Student: Which surface of the target, signal peptidase I from Paenibacillaceae, does this minibinder cover?

Target: MKQKNDAPLFIFVEQIIHKKGWIEIPAHGSSMYPLIREGNICRFHQVQHKKIRKGDVILFHSSSGELIAHRLHTFVQQQDKELYLCKGDSNLGMDEPISFKQILGVLYSIRKTRKDILMTDLRIALWSKAMVTLPFLSRGVNRYLSRKKAQATRGTAI

Starting binder: SKSKEKQMKKLKKMRKANYKKMKKLAKKLKRNLKEFFKLVKDGASKKAIGRAAERVLFTLLDMLLVYWVIQAILADMEEVAAQ

Folding the sequences together gives this model.
């Protein structure tokens, strides 16, 4: 039986990563600002269980099937299940906890204009650690984005 | 060609303007950092230190935006030169 194009996008992404070992996806939104900006091309690599570290940006699907790339902040052991707590860098709160089965890949590089920025770059690694350990940075980035939106609105209103 | 030469001249002017903007932001960063460290050393209130830290962060984010504009200009210059 032929199904219409209503299959969740993450199934397609999972199959590509399984077959090729990686996928490149254009970024949308501002939740990983300033590291990832709208339109950056993000390269995610296949991940093995127990090789994911705090500070990694992981590609996962939510319980509703939405494809999300956010930073891993901590692990939570709940009975026999290891759960992953993630958050966008510009977000104030954690995402719903996810299981390993929901994880599709780990961010390897970000293509900005014509240059790839690797997640192993020392400056990026320091930023990753800072975002995990210093919550005021996320609050500050969130406020910065809010201020920029308000300035754009006032510019058009004035 | 004259069109190529005109495009490159415009891009060089934009590059110079953004380097100047970055230099101004770097001076602002130095000023804001000096104030932040002075407040910490003097044992200022948590609120005052927090606002100073925010000014430093916002200046850094502004500099990052200008940095990306400069990178886009450089990429455009490479494209024009390759024509």
């Amino acid at each position: 039986m032929k199904q219409k194009n209503d299959a969740p996008l993450f199934i397609f992404v999972e199959q590509i990563i399984h077959k090729k070992g990686w996928i490149e996806i254009p970024a949308h939104g501002s939740s990983m600002y300033p590291l990832i900006r709208e339109g950056n091309i993000c390269r995610f690599h296949q991940v093995q269980h127990k090789k994911i570290r705090k500070g990694d940006v992981i590609l996962f699907h939510s319980s509703s099937g939405e494809l999300i790339a956010h930073r891993l902040h901590t692990f939570v052991q709940q009975q026999d299940k290891e759960l992953y707590l993630c958050k966008g860098d510009s977000n104030l709160g954690m995402d719903e906890p996810i299981s390993f089965k929901q994880i599709l890949g780990v961010l390897y590089s970000i293509r900005k204009t014509r240059k790839d920025i690797l997640m192993t770059d020392l400056r990026i690694a320091l930023w990753s650690k800072a975002m995990v350990t210093l919550p005021f940075l996320s609050r500050g980035v969130n406020r910065y984005l809010s201020r920029k939106k308000a300035q754009a609105t006032r510019g058009t209103a004035i | 060609s004259k069109s190529k030469e005109k495009q490159m001249k415009k891009l060089k002017k934009m590059r110079k303007a953004n380097y100047k903007k970055m230099k101004k932001l770097a001076k602002k960063l130095k000023r804001n950092l000096k104030e932040f460290f002075k407040l910490v050393k003097d044992g200022a209130s948590k609120k005052a230190i927090g606002r100073a830290a925010e000014r430093v962060l916002f200046t850094l984010l502004d500099m990052l935006l200008v940095y990306w504009v400069i990178q886009a200009i450089l990429a455009d210059m490479e494209e024009v030169a390759a024509q």

Tutor: The binder's second helix lies against a target helix bearing Leu137, Gly140, Arg143, Tyr144 and Arg147, and reaches loops around Pro34 and Arg114. The surface mixes hydrophobic patches with positive charges. All structures and binding effects here are predictions, not experimental findings.

Student: The binder's Glu54 forms a salt bridge with target Arg143, and its Phe58 rests against Arg143, Tyr144 and Arg147. Tell me what Glu54Arg/Phe58Leu does to predicted affinity.

Tutor: Lowers it sharply, leaving no reliable pose. Arginine may repel target Arg143, and leucine offers no flat ring, but their effects can't be separated.

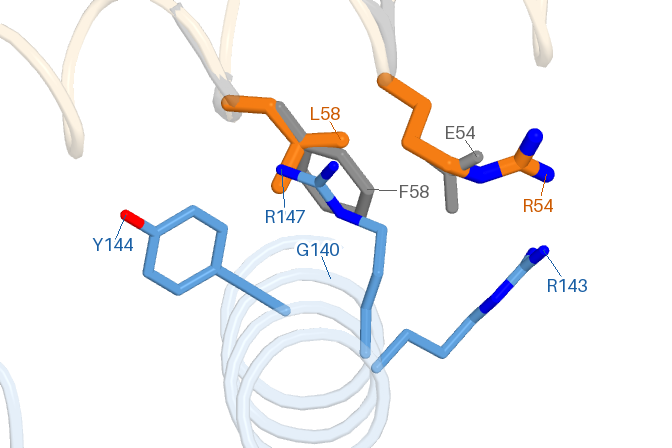
Glu54Arg/Phe58Leu laid onto the earlier pose, with old side chains gray, new ones orange, and target Arg143, Tyr144 and Arg147 blue. Throughout, dashed lines are the polar contacts of just the one model drawn; some don't hold up in repeat predictions, and the text doesn't count them.

Student: Binder Leu64 touches target Pro34, while Ala75 grazes target Thr113 and Arg114. Is binding preserved in Leu64Ile/Ala75Val?

Tutor: Preserved and improved in the prediction, so this becomes the working design. Ile64 keeps the Pro34 contact, Val75 settles against Arg114, and binder Leu65 now meets target Tyr144. Closer packing from either mutation could explain it.

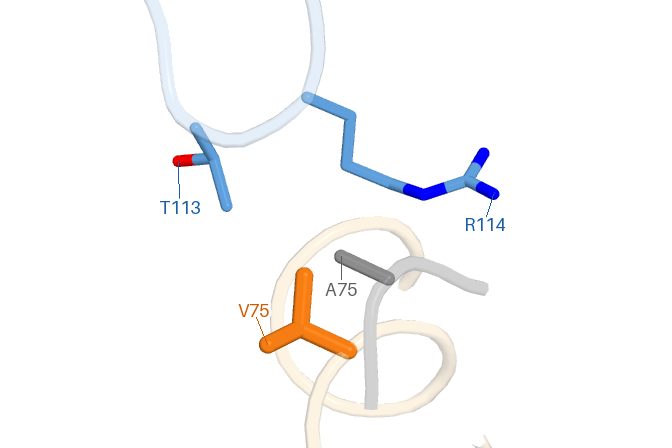
Ala75Val beside target Thr113 and Arg114.

Student: Binder Leu61 sits among target Pro34, Val141 and Tyr144. Does Glu54Ala/Leu61Met, which also replaces Arg143's partner, strengthen binding?

Tutor: No, predicted binding gets much weaker, with no dependable placement. Losing the salt bridge and reshaping a hydrophobic contact may both contribute.

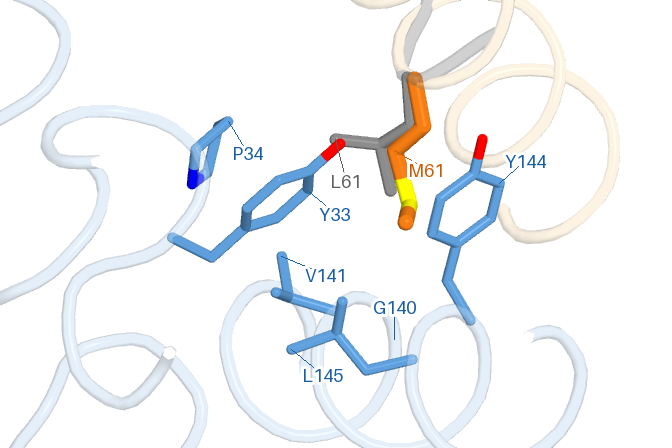
Leu61Met laid onto the earlier pose, near target Pro34, Val141 and Tyr144.

Student: Binder Phe58 lies against target Gly140, Arg143, Tyr144 and Arg147. Tell me what Phe58His does to affinity.

Tutor: Lowers it greatly, as modelled. Histidine hydrogen-bonds to Gly140's backbone and keeps Tyr144, but leaves both arginines. The binder shifts, separating its Trp68 from target Arg37 and its Gln71 from target Arg114. In this setting, the smaller ring seems to hold the helix less well.

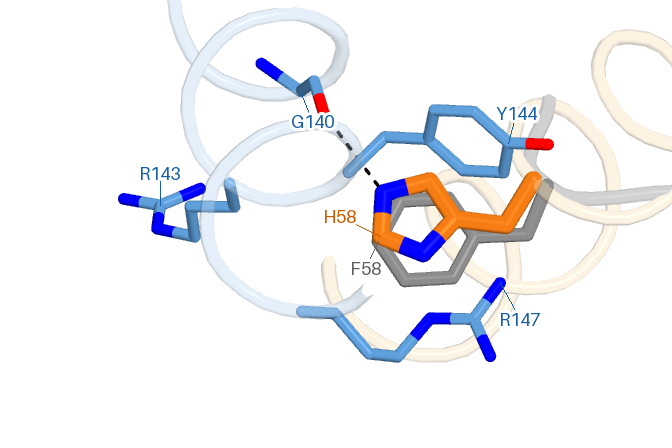
Phe58His with target Gly140, Arg143, Tyr144 and Arg147.

Student: Binder Leu65 leans on target Tyr144. Is binding preserved in Leu65Asp?

Tutor: Preserved and greatly improved, by prediction, and the mutation is carried forward. Asp65 hydrogen-bonds to target Tyr33 and Tyr144 and forms a salt bridge with Arg37. A carboxylate probably satisfies these polar groups as leucine cannot. Elsewhere, binder Leu61 gains Tyr33, and target Arg114 trades binder Gln71 and Leu74 for a salt bridge with Glu79.

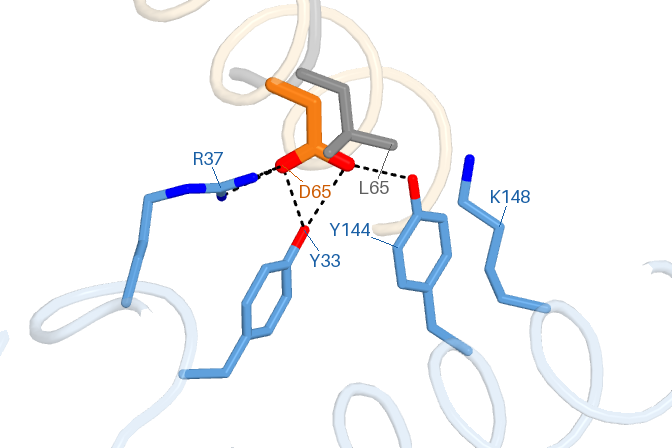
Leu65Asp with target Tyr33, Arg37 and Tyr144.

Student: Does Ala17Lys/Asp65Glu strengthen binding? It alters that aspartate and a first-helix alanine with no steady target contact.

Tutor: No, predicted binding stays about the same, so the working design stands. Lys17 finds no lasting partner. Glu65 keeps target Tyr33 and Arg37 and pairs with Lys148, but loses the Tyr144 hydrogen bond, apparently an even trade.

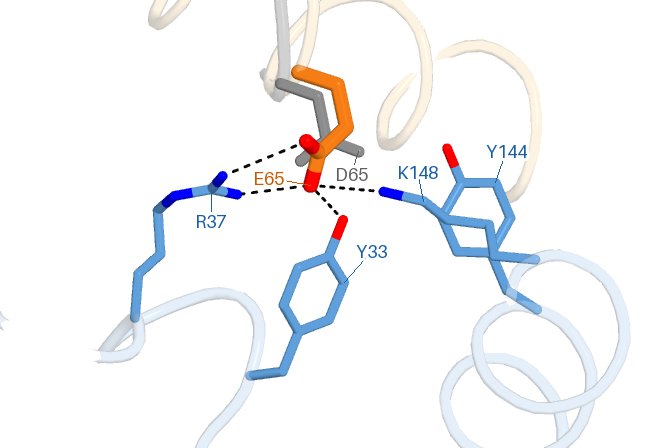
Asp65Glu with target Tyr33, Arg37, Tyr144 and Lys148.

Student: Tell me what Phe58Asp, replacing the ring beside target Arg143 and Arg147, does to affinity.

Tutor: Lowers it, in the prediction. Asp58 forms a salt bridge with Arg147 and touches target Tyr144, but gives up Gly140 and Arg143. The charge pair probably cannot repay the lost packing.

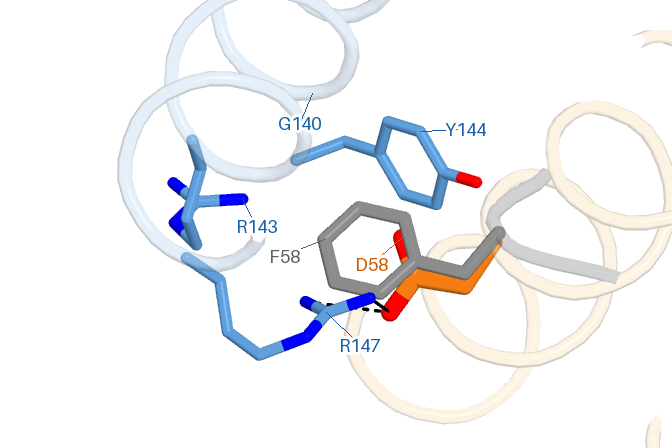
Phe58Asp with target Arg143, Tyr144 and Arg147.

Student: Is binding preserved when Phe58Trp replaces that same ring?

Tutor: Yes, predicted binding is essentially preserved, though the working design keeps phenylalanine. Tryptophan covers target Arg143, Tyr144 and Arg147 and hydrogen-bonds to Gly140's backbone. A larger ring seems to fit without adding much.

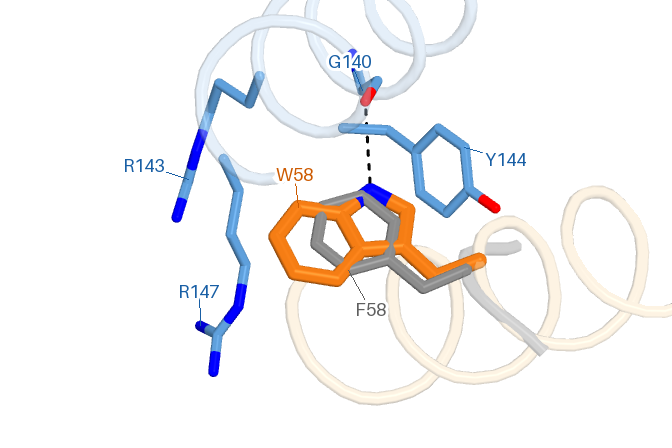
Phe58Trp with target Gly140, Arg143, Tyr144 and Arg147.

Student: Binder Leu57 contacts target Leu137 and Gly140, and Asp62 hydrogen-bonds to target Tyr144. Does Leu57Ile/Asp62Pro strengthen binding?

Tutor: No, computed binding gets weaker. Ile57 keeps its partners and adds target Phe136, but Tyr144 loses its hydrogen bonds to binder positions 62 and 65. Proline may also strain the helix, although this round doesn't isolate it.

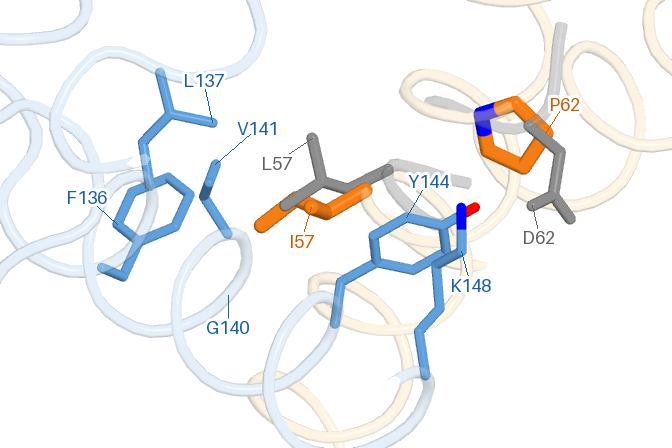
Leu57Ile/Asp62Pro with target Phe136, Leu137, Gly140 and Tyr144.

Student: Binder Leu61 now touches target Tyr33, Pro34, Val141 and Tyr144, sharing that last tyrosine with Phe58. Tell me what Phe58Tyr/Leu61Ala does to affinity.

Tutor: Lowers it steeply in the prediction, and no trustworthy pose emerges. Alanine probably leaves a hollow in the interface, though the added hydroxyl may hurt too.

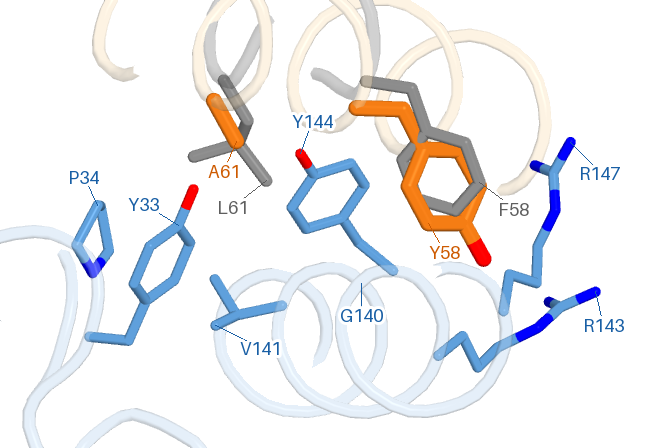
Phe58Tyr/Leu61Ala laid onto the earlier pose, near target Pro34, Val141, Tyr144 and Arg147.

Student: Is binding preserved in Phe58Tyr/Glu79Asn, which changes that ring and the glutamate paired with target Arg114?

Tutor: No, it's predicted to be reduced. Tyr58 retains only target Tyr144 and Arg147, and Asn79 makes no stable contact. Poorer packing, the missing charge, or both could be responsible.

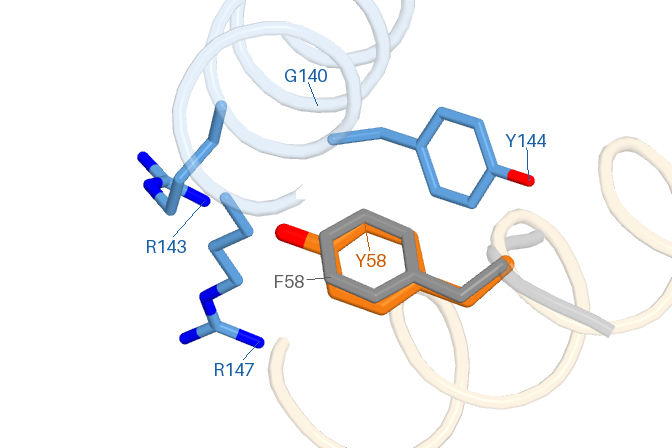
Phe58Tyr with target Gly140, Arg143, Tyr144 and Arg147.

Student: Binder Asp65 links target Tyr33, Arg37 and Tyr144. Does Asp65Phe strengthen binding?

Tutor: No, modelled binding gets far weaker. Phenylalanine merely brushes target Lys148, and the polar network disappears. Alongside leucine and glutamate, this suggests the site prefers negative charge to hydrophobic bulk.

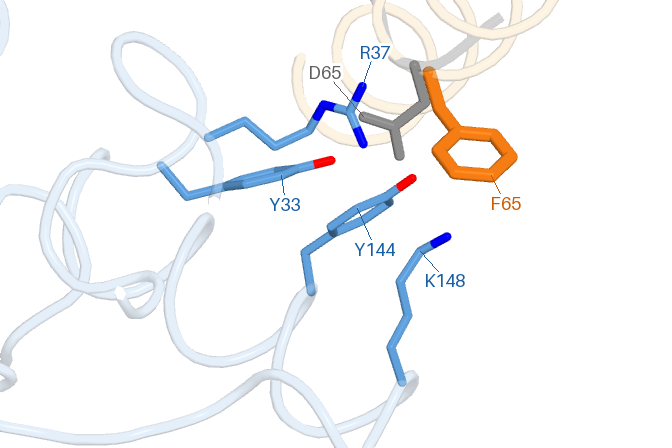
Asp65Phe with target Tyr33, Arg37, Tyr144 and Lys148.

Student: Tell me what Leu61Met alone does to affinity, given leucine's place between the target's Pro34 loop and helix.

Tutor: Lowers it, as computed. Methionine keeps target Pro34 and Tyr144 but loses Tyr33 and Val141. Branched leucine likely fills this space better than a flexible, unbranched chain.

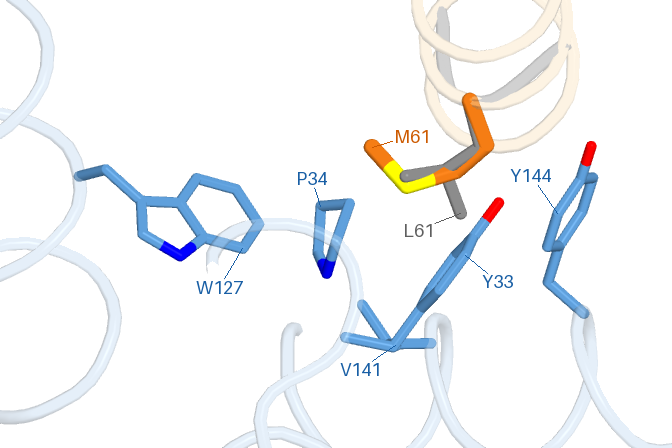
Leu61Met with target Tyr33, Pro34, Val141 and Tyr144.

Student: Binder Leu57 meets target Leu137 and Gly140, and Ile64 meets target Pro34. Is binding preserved in Leu57Arg/Ile64Gln?

Tutor: No, predicted binding is greatly reduced, and the binder's placement is uncertain. Both mutations put polar groups against nonpolar surface, which plausibly costs water contacts without supplying new partners.

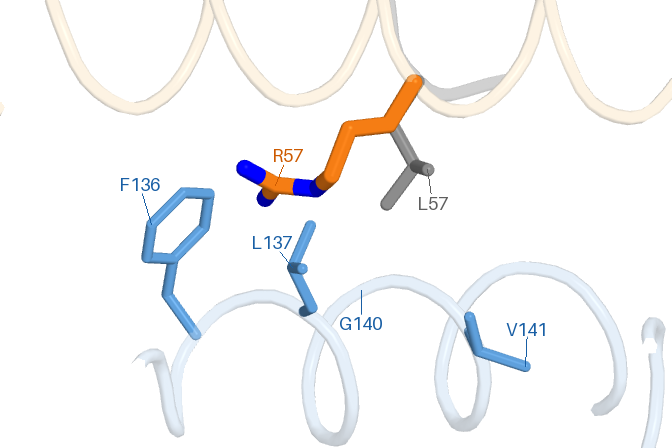
Leu57Arg laid onto the earlier pose, near target Phe136, Leu137 and Gly140.

Student: Does Leu61Asn/Asp65Ser strengthen binding? Both original residues contact target Tyr33 and Tyr144.

Tutor: No, binding is expected to be much weaker, with no convincing pose. Asparagine likely suits the hydrophobic site poorly, and serine cannot form a salt bridge with target Arg37. Their shares are unknown.

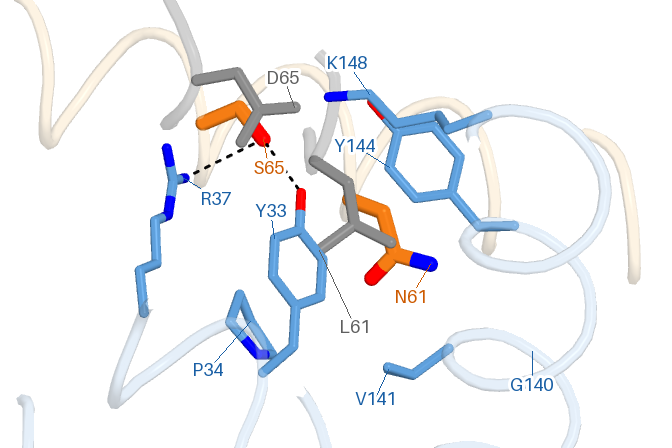
Leu61Asn/Asp65Ser with target Tyr33, Pro34, Arg37 and Tyr144.

Student: Binder Phe58 still covers target Gly140, Arg143, Tyr144 and Arg147, and Val75 touches target Thr113 and Arg114. Tell me what Phe58His/Val75Ala does to affinity.

Tutor: Raises it in the prediction, making this the working design. His58 hydrogen-bonds to Gly140's backbone and Arg147 while lying against both arginines and Tyr144. Ala75 touches Arg114, which regains binder Gln71 and Leu74 but loses its salt bridge to Glu79. Histidine fares badly alongside Leu65 and Val75, so Asp65 or the restored alanine may let it sit differently. Neither mutation earns the credit alone.

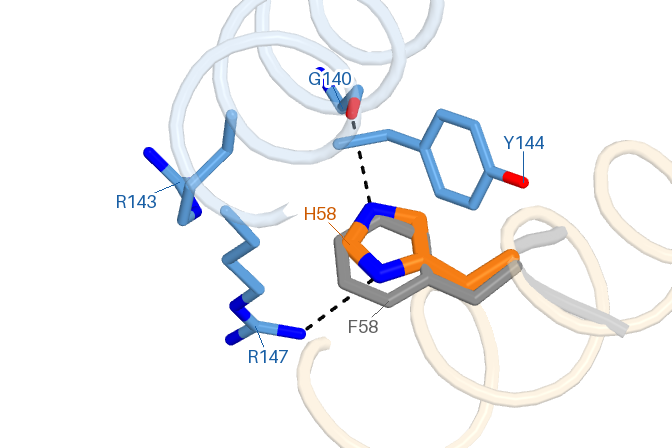
Phe58His with target Gly140, Arg143, Tyr144 and Arg147.

Student: Which design is best overall?

Tutor: That one, with far better predicted binding than the start. It carries Phe58His/Leu64Ile/Leu65Asp, with position 75 back to alanine.

Final binder: SKSKEKQMKKLKKMRKANYKKMKKLAKKLKRNLKEFFKLVKDGASKKAIGRAAERVLHTLLDMIDVYWVIQAILADMEEVAAQ

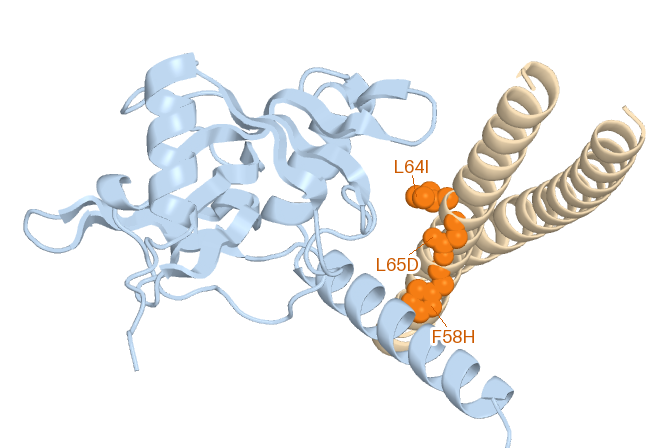
The final complex, with the target pale blue, the binder pale orange, and side chains that differ from the start as orange spheres.

Student: What does this target want from a binder?

Tutor: The predictions favor a hydrophobic strip edged with acids. The clearest preferences are leucine at binder position 61, against target Pro34 and Val141, and a carboxylate at 65, facing target Tyr33 and Arg37. Position 58 favors a ring spanning target Arg143, Tyr144 and Arg147: phenylalanine, tryptophan or, depending on its surroundings, histidine.

Paired mutations give less certain support for hydrophobic residues at binder positions 57 and 64 and for keeping Glu54 and Asp62. The predictions discourage methionine at 61, hydrophobic bulk at 65 and aspartate at 58, and probably also proline within the helix or small or polar residues along the hydrophobic strip.